Client: What are the two sequences?

Consultant: The target is a DUF7660 family protein from Pelagicoccus sp. SDUM812003, possibly just one domain of it: MTTEHIQSKDDLVAHLGMIRSDFEKNGSNWENESLPNYLEAFQAFLEATESYYKNRKENIDEVNTWRVIADCFSAARIYE

The starting binder is a nanobody, numbered sequentially along its chain: QVQLQESGGGLVQPGGSLRLSCAASGDDFDLYYMGWYRQAPGHQRELVAVKLAEDISRYTESVKGRFTISRDNARKMVYLQMNSLKPEDTAVYYCNAVRALAVLRRPEDYNYWGQGTQVTVSS

Predicted structure:
Amino acid sequence: MTTEHIQSKDDLVAHLGMIRSDFEKNGSNWENESLPNYLEAFQAFLEATESYYKNRKENIDEVNTWRVIADCFSAARIYE
Amino acid sequence: QVQLQESGGGLVQPGGSLRLSCAASGDDFDLYYMGWYRQAPGHQRELVAVKLAEDISRYTESVKGRFTISRDNARKMVYLQMNSLKPEDTAVYYCNAVRALAVLRRPEDYNYWGQGTQVTVSS
Repeated sequence: MTTEHIQSKDDLVAHLGMIRSDFEKNGSNWENESLPNYLEAFQAFLEATESYYKNRKENIDEVNTWRVIADCFSAARIYE
Repeated sequence: QVQLQESGGGLVQPGGSLRLSCAASGDDFDLYYMGWYRQAPGHQRELVAVKLAEDISRYTESVKGRFTISRDNARKMVYLQMNSLKPEDTAVYYCNAVRALAVLRRPEDYNYWGQGTQVTVSS
């Protein structure tokens, strides 16, 4: 299991708290530390989400939107 | 890397209670979703409960109102309070830790399991 339990706005809010904590502890390990780089990576990953979920045997139309947004925030740290 | 050790399992009569504990070791405990799964003989491992945040928990339907998951980040502990136990709750219970920020990672790099503790509900 990964982010499959993210089903609501409150779940996403909590997930963002974890991302903030990760930056405080491990921000030097983020590939995309600057805001412009982070946003570019977020955009690129969001464009790729259909393929990402398909590779994991999932149909994006059946994946909760709050989960997709959470995965984008998480991926933007290191994507491309 | 996280290592997980469960305790608190045992034999209990129907209607009884048990409290499972899971001790975690490793860094960044607060960056993990912590959960409990169970597996009965001949069945697939199934989710029992997951703690998403201090005030956000999710439970499988068959245990709602009877089981409570909690965690203590300072002590790196996760608990499962099991009340009103039924024979169908008999299973090996596993503590699970999933790194919340695991997108684009392989499962062995973000998903950890304990060795399990047996819970048996029988007269």

Client: Where does it sit?

Consultant: Every structure here is computed, as is every gain or loss in binding, with no measurement to confirm them. The site spans the target's N-terminal loop and a helical surface. The binder's CDR1 lies near target Met18, Ser21, Asp22 and Lys25, while CDR2 meets His5, Asp10 and Asp11. CDR3 reaches from target Thr2 across His15 and Ile19 to Tyr52 and the C-terminal helix.

Client: Taking the best design so far as the parent each time, how does the binder candidate Asp28Asn/Ala102Leu fare?

Consultant: It ranks lower, and the model finds no reliable placement for it. In the parent, CDR1's Asp28 forms a salt bridge with target Lys25, which neutral asparagine cannot do. Ala102 in CDR3 has no consistent partner, and leucine adds bulk there. Either change could be responsible.

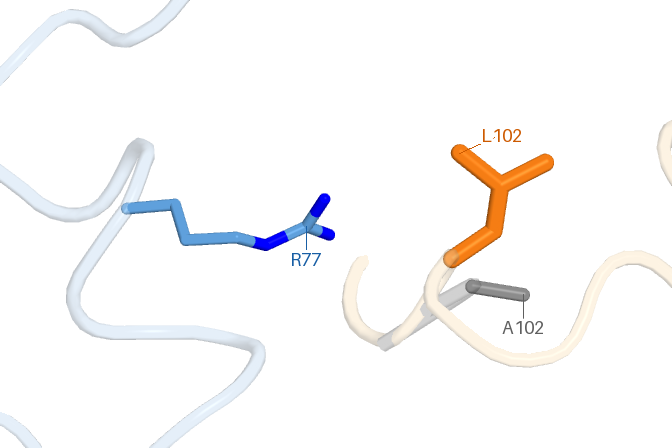
Ala102Leu beside target Arg77, with the old side chain in gray, the new one in orange and the target's residues in blue. Throughout, dashed lines are the polar contacts of just the one model drawn; some don't hold up in repeat predictions, and the text doesn't count them.

Client: What about Leu31Tyr/Arg58Lys?

Consultant: This candidate is predicted to strengthen binding greatly, and becomes the parent. In CDR1, Tyr31 keeps leucine's contacts with target Met18, Ser21 and Asp22 and adds a hydrogen bond to the Ser21 backbone. A ring with a polar tip plausibly suits this partly greasy, partly polar patch. In CDR2, Lys58 retains the salt bridge to target Asp11 and rests against His5.

Elsewhere, binder Tyr37 gains a hydrogen bond to target Glu4 and binder Leu101 reaches Met18, while binder Asp30 loses its salt bridge to Lys25. This pair alone cannot tell us which change earns the gain.

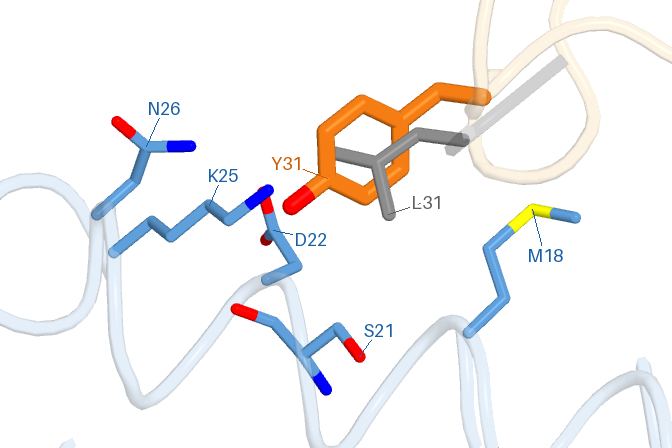
Leu31Tyr with target Met18, Ser21, Asp22, Lys25 and Asn26.

Client: And Tyr33Phe/Leu101Phe?

Consultant: It comes out far behind in the prediction, with no dependable bound arrangement. The parent's Tyr33, in CDR1, touches target His15 and Met18 and hydrogen-bonds to His15, using a hydroxyl that phenylalanine lacks. Leu101, in CDR3, nestles among target His15, Met18, Ile19, Asp22 and Arg77, with its backbone hydrogen-bonded to Arg77. A rigid ring may fit that space poorly.

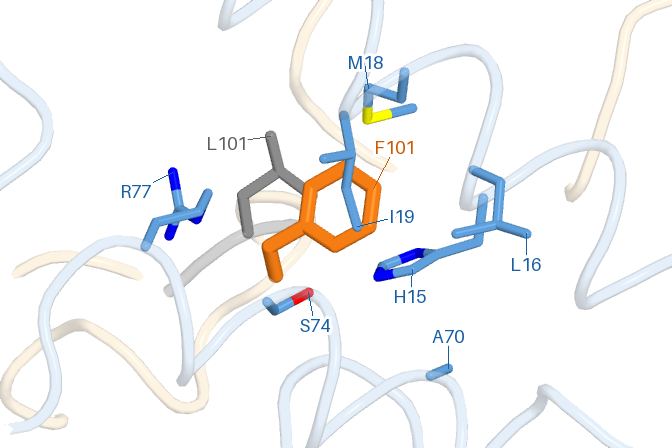
Leu101Phe laid onto the parent's pose, with target residues including His15, Met18, Ile19 and Arg77.

Client: What does Val50Thr/Arg99Glu do?

Consultant: It ranks about level, so the parent stays. Threonine is close to valine in shape and preserves CDR2's contact with target His5. In this parent, CDR3's Arg99 only grazes target Thr2, and glutamate does the same. Such a marginal contact may explain why reversing the charge is tolerated.

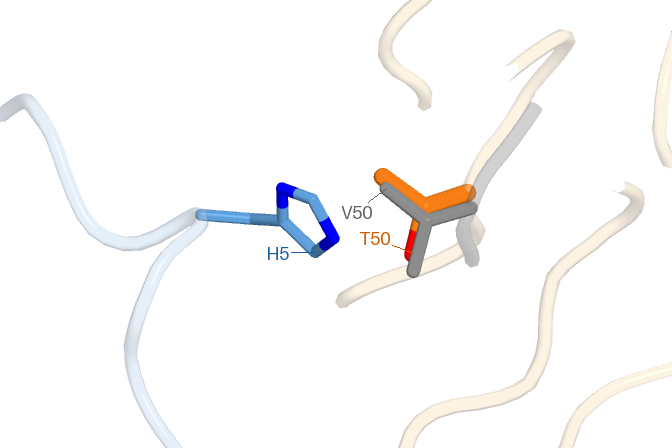
Val50Thr next to target His5.

Client: How about Leu101Phe/Tyr110Asn?

Consultant: By the model, it is much less likely to bind. Phe101 touches the same target residues as leucine, but the backbone hydrogen bond to Arg77 is gone. CDR3's Tyr110 lies against target Met1 and Thr2, whereas the smaller asparagine finds no lasting contact.

Binder Tyr31 trades its Ser21 bond for bonds to target Asp22 and Asn26, and Lys58 gains one to the His5 backbone, while binder Tyr37 loses its bonds to Glu4 and His5. The new bonds apparently fail to make up for the losses.

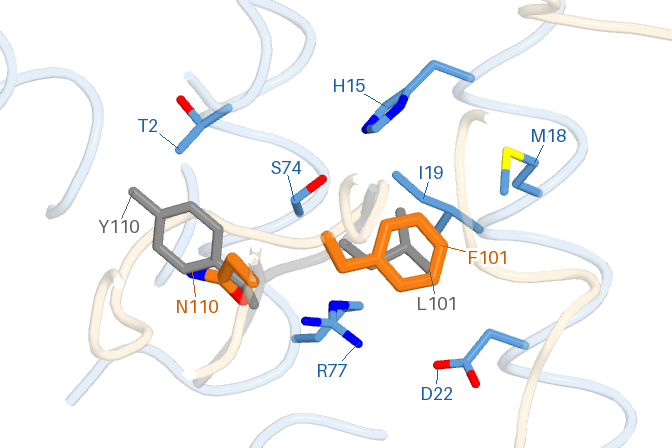
Leu101Phe/Tyr110Asn with target Thr2, His15, Met18, Ile19, Asp22, Ser74 and Arg77.

Client: What happens with Val50Ser/Ala102Gly?

Consultant: The prediction puts it far behind. Serine only brushes target His5, and the binder's framework residues Leu47 and Tyr37 lose their hold on that histidine too. Since threonine is tolerated, position 50 may need branched bulk more than a purely nonpolar surface. Gly102 gives up alanine's faint contact with target Thr2 and could also loosen CDR3, so the cause remains uncertain.

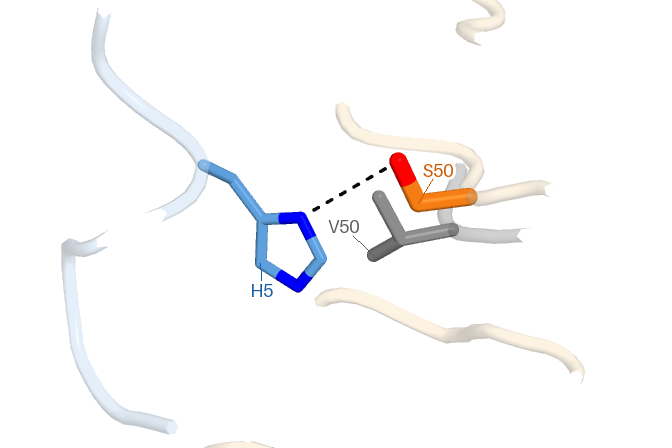
Val50Ser next to target His5.

Client: And Tyr31Phe/Leu101Arg?

Consultant: It ranks far lower, and no trustworthy complex emerges. Phe31 has no hydroxyl to offer the target's Ser21 backbone. Arg101 brings a long, positive side chain to the place where leucine meets target Met18 and Ile19, close to the equally positive Arg77. Both are plausible liabilities.

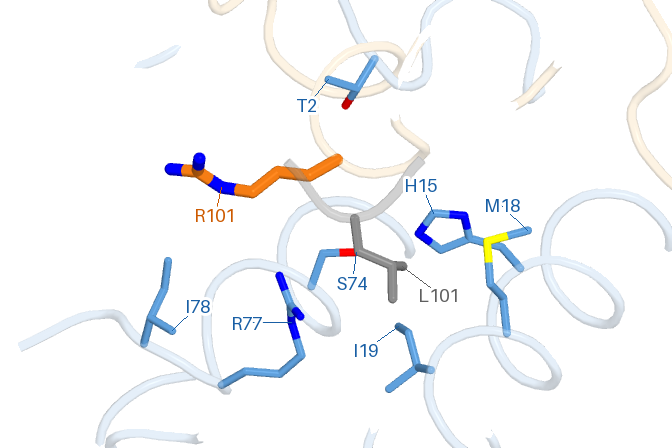
Leu101Arg laid onto the parent's pose, with target residues including His15, Met18, Ile19 and Arg77.

Client: Where does Tyr33Leu/Leu101Gln land?

Consultant: Far behind the parent in the prediction, again without a settled position on the target. Leu33 gives up both the aromatic ring and the ability to hydrogen-bond to target His15. Glutamine is not much larger than leucine, but its amide may be costly to bury beside target Met18 and Ile19.

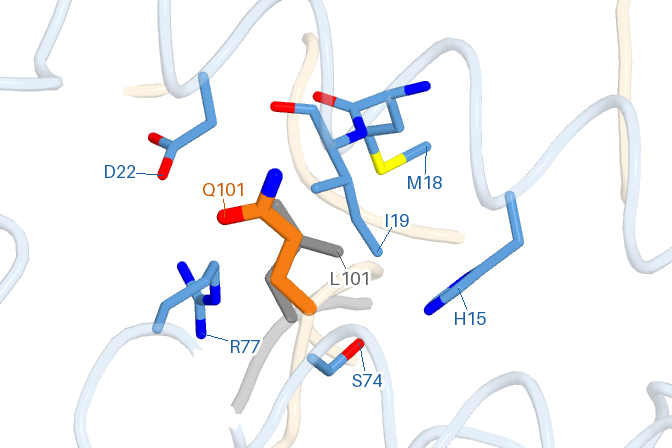
Leu101Gln laid onto the parent's pose, with target His15, Met18, Ile19, Asp22, Ser74 and Arg77.

Client: What about Tyr31His/Tyr110Ser?

Consultant: This pair is predicted to weaken binding. His31 still meets target Met18, Ser21 and Asp22, and hydrogen-bonds to Ser21 and the Asp22 backbone. Ser110, however, drops tyrosine's contact with target Met1 and merely skims Thr2. Binder Asp28 also ends up near the like-charged target Asp22, and binder Tyr37 loses its bond to Glu4. The missing ring at 110 is a reasonable suspect, though histidine may contribute.

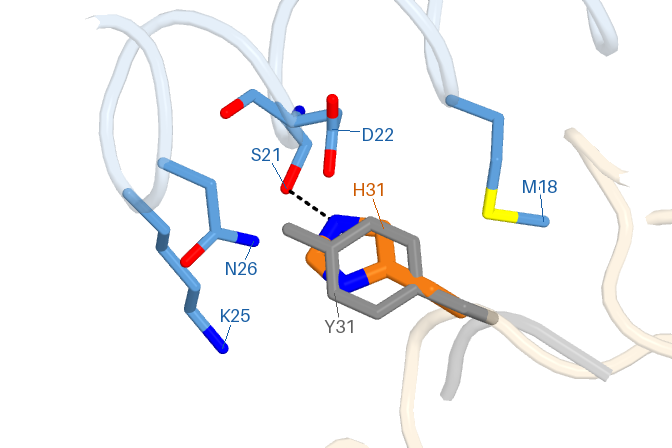
Tyr31His with target Met18, Ser21, Asp22, Lys25 and Asn26.

Client: How does Lys58Arg/Arg99Lys compare?

Consultant: It ranks higher and takes over as the parent. The restored Arg58 keeps the salt bridge to target Asp11, lies along Gln7, and hydrogen-bonds to Gln7 and the His5 backbone. Its broad guanidinium group can serve more partners than lysine's single amine. Lys99, like arginine before it, hardly reaches target Thr2, and binder Tyr31 adds a bond to the Asp22 backbone.

The contacts point to Arg58, without isolating it. They also suggest that the earlier gain came from Tyr31 rather than Lys58.

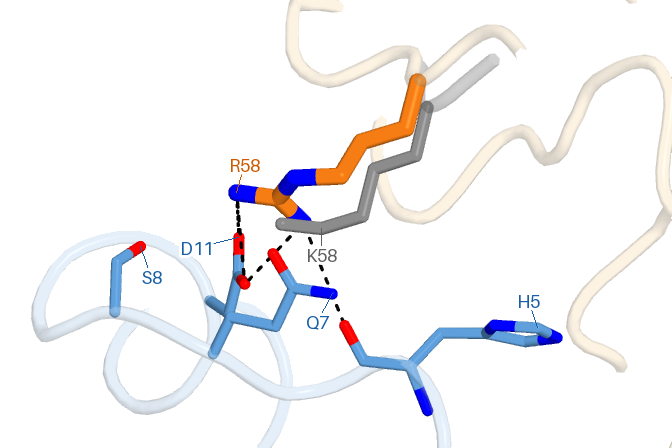
Lys58Arg with target His5, Gln7, Ser8 and Asp11.

Client: And Asp55Gly/Ala102Leu?

Consultant: The model finds it much less likely to bind. Position 55 in CDR2 has no stable target contact as either residue. Leu102 gains a backbone hydrogen bond to target Thr2, but binder Tyr31 loses its contacts with Met18 and the Asp22 backbone, and Tyr33 no longer rests against His15. The local contacts don't explain the drop, though a bulkier residue or a more flexible loop might disturb how the binder sits.

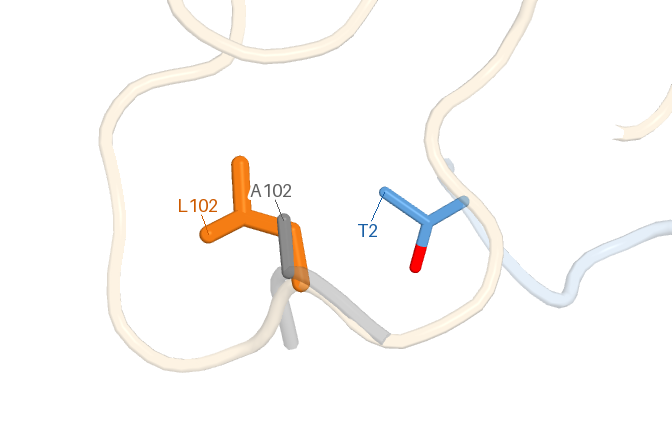
Ala102Leu beside target Thr2.

Client: What does Asp30Glu/Arg105Ala do?

Consultant: It comes out ahead in the prediction and is the new parent. CDR1's Asp30 only brushes target Met18, while Glu30, longer by a methylene, forms a salt bridge with Lys25. Position 105 in CDR3 stays at the fringe of target Arg56, where alanine may relieve some repulsion between positive charges. Binder Val103 loses its packing against target Tyr52. The salt bridge is the clearest gain, but either change could help.

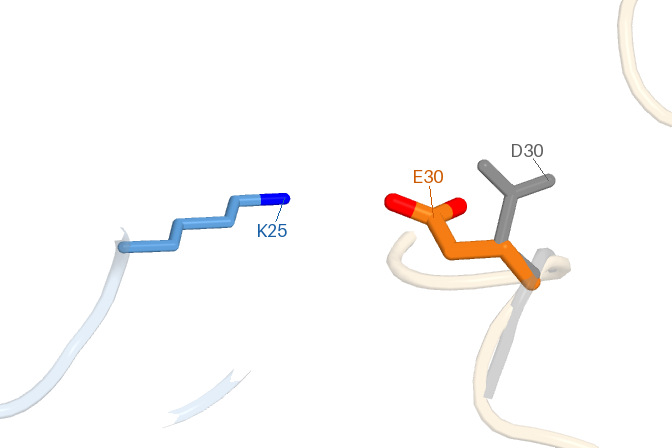
Asp30Glu with target Lys25.

Client: How about Ala100Val/Leu101Asp?

Consultant: This candidate ranks far lower, and the model cannot place it with confidence. The parent's Ala100, in CDR3, sits against target Met18 and makes a backbone hydrogen bond to Thr2, an arrangement valine might crowd. Asp101 would put a negative charge beside nonpolar Met18 and Ile19 and near the target's own Asp22.

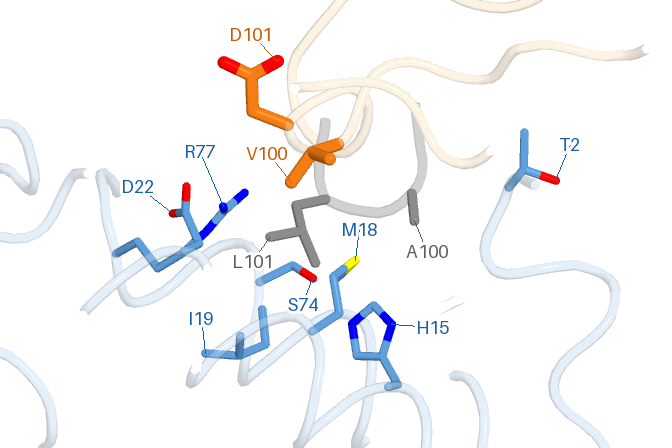
Ala100Val/Leu101Asp with target Thr2, His15, Met18, Ile19, Asp22, Ser74 and Arg77.

Client: And Tyr31Asp/Leu101Tyr?

Consultant: Binding is predicted to weaken sharply, with no convincing docked structure. Asp31 removes the ring that covers target Met18 and bonds to the Ser21 and Asp22 backbones, and it may repel Asp22. Tyr101, like phenylalanine, may be the wrong shape for leucine's place between target His15, Ile19 and Arg77.

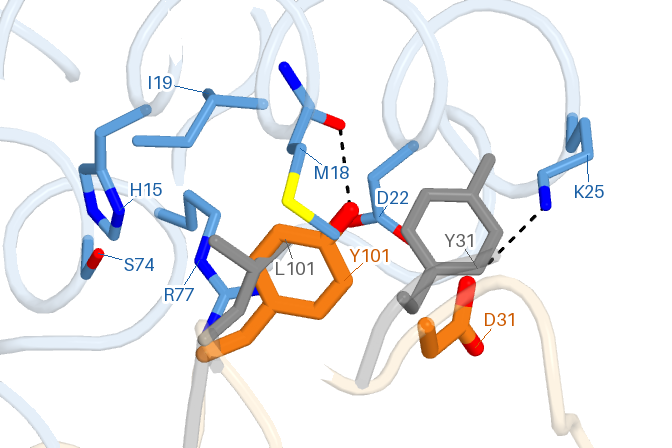
Tyr31Asp/Leu101Tyr with target His15, Met18, Ile19, Asp22, Lys25, Ser74 and Arg77.

Client: What about Tyr33Asp/Val50Ile?

Consultant: It falls far behind in the prediction, and its placement is uncertain. Aspartate is probably too short to reproduce Tyr33's packing and hydrogen bond with target His15, and isoleucine adds bulk against target His5. Here a Tyr33 replacement does poorly with Leu101 intact, which supports a role for the tyrosine, although Ile50 could share the blame.

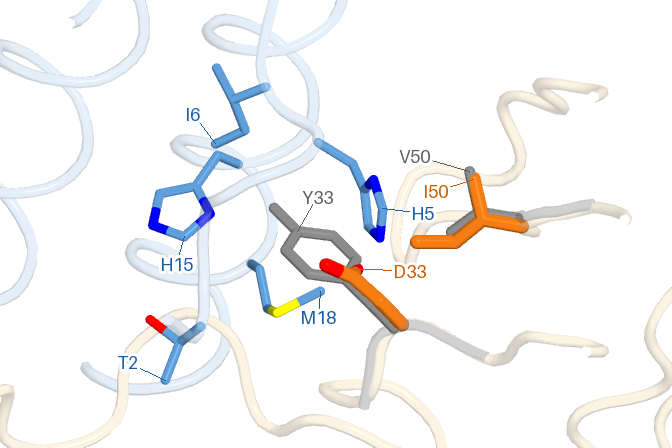
Tyr33Asp/Val50Ile laid onto the parent's pose, with target Thr2, His5, Ile6, His15 and Met18.

Client: How does Leu101Val/Ala105Leu fare?

Consultant: By the model it is far less likely to bind, and no credible complex forms. Valine stays nonpolar, but is shorter and branches nearer the backbone, so it may not fill the space between target Met18, Ile19 and Arg77. Leu105 adds bulk where alanine scarcely meets target Arg56, with unknown effect.

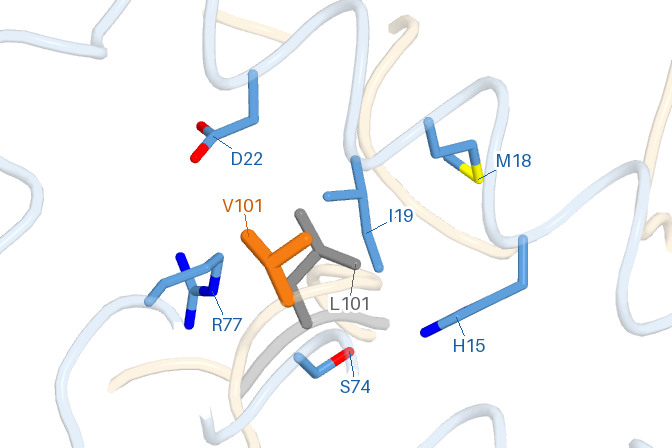
Leu101Val with target His15, Met18, Ile19, Asp22, Ser74 and Arg77.

Client: Which design is best overall?

Consultant: The one carrying Asp30Glu/Leu31Tyr/Arg99Lys/Arg105Ala relative to the start. It ranks far higher than the starting nanobody and has a confidently predicted interface. Its sequence is: QVQLQESGGGLVQPGGSLRLSCAASGDDFEYYYMGWYRQAPGHQRELVAVKLAEDISRYTESVKGRFTISRDNARKMVYLQMNSLKPEDTAVYYCNAVKALAVLARPEDYNYWGQGTQVTVSS

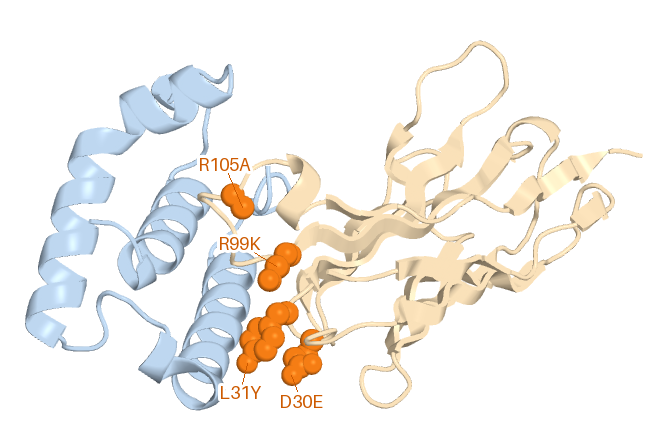
The whole final complex, with the target in pale blue, the binder in pale orange and the side chains that differ from the start as orange spheres.

Client: So what does this target want from a binder?

Consultant: The predictions favor a medium-sized nonpolar side chain, specifically leucine, at binder position 101, among target His15, Met18, Ile19 and Arg77. Every candidate replacing it ranks far lower, though each carries a second change. They also favor tyrosines that combine packing with hydrogen bonding: Tyr31 at target Ser21 and Asp22, Tyr33 at His15, and Tyr110 at the N-terminus.

Around these, the model prefers acidic residues at binder 28 and 30 facing target Lys25, arginine at 58 facing Asp11 and Gln7, and valine or threonine at 50 against His5. Binder Val103 and Leu104 cover the target's C-terminal helix, but are never varied. Position 99 appears tolerant of either charge.

The predictions argue against making Leu101 aromatic, polar, charged or shorter, replacing those tyrosines, or shrinking position 50 to serine. Departures from alanine at 100 and 102 also appear only in lower-ranking candidates, so both are best left alone.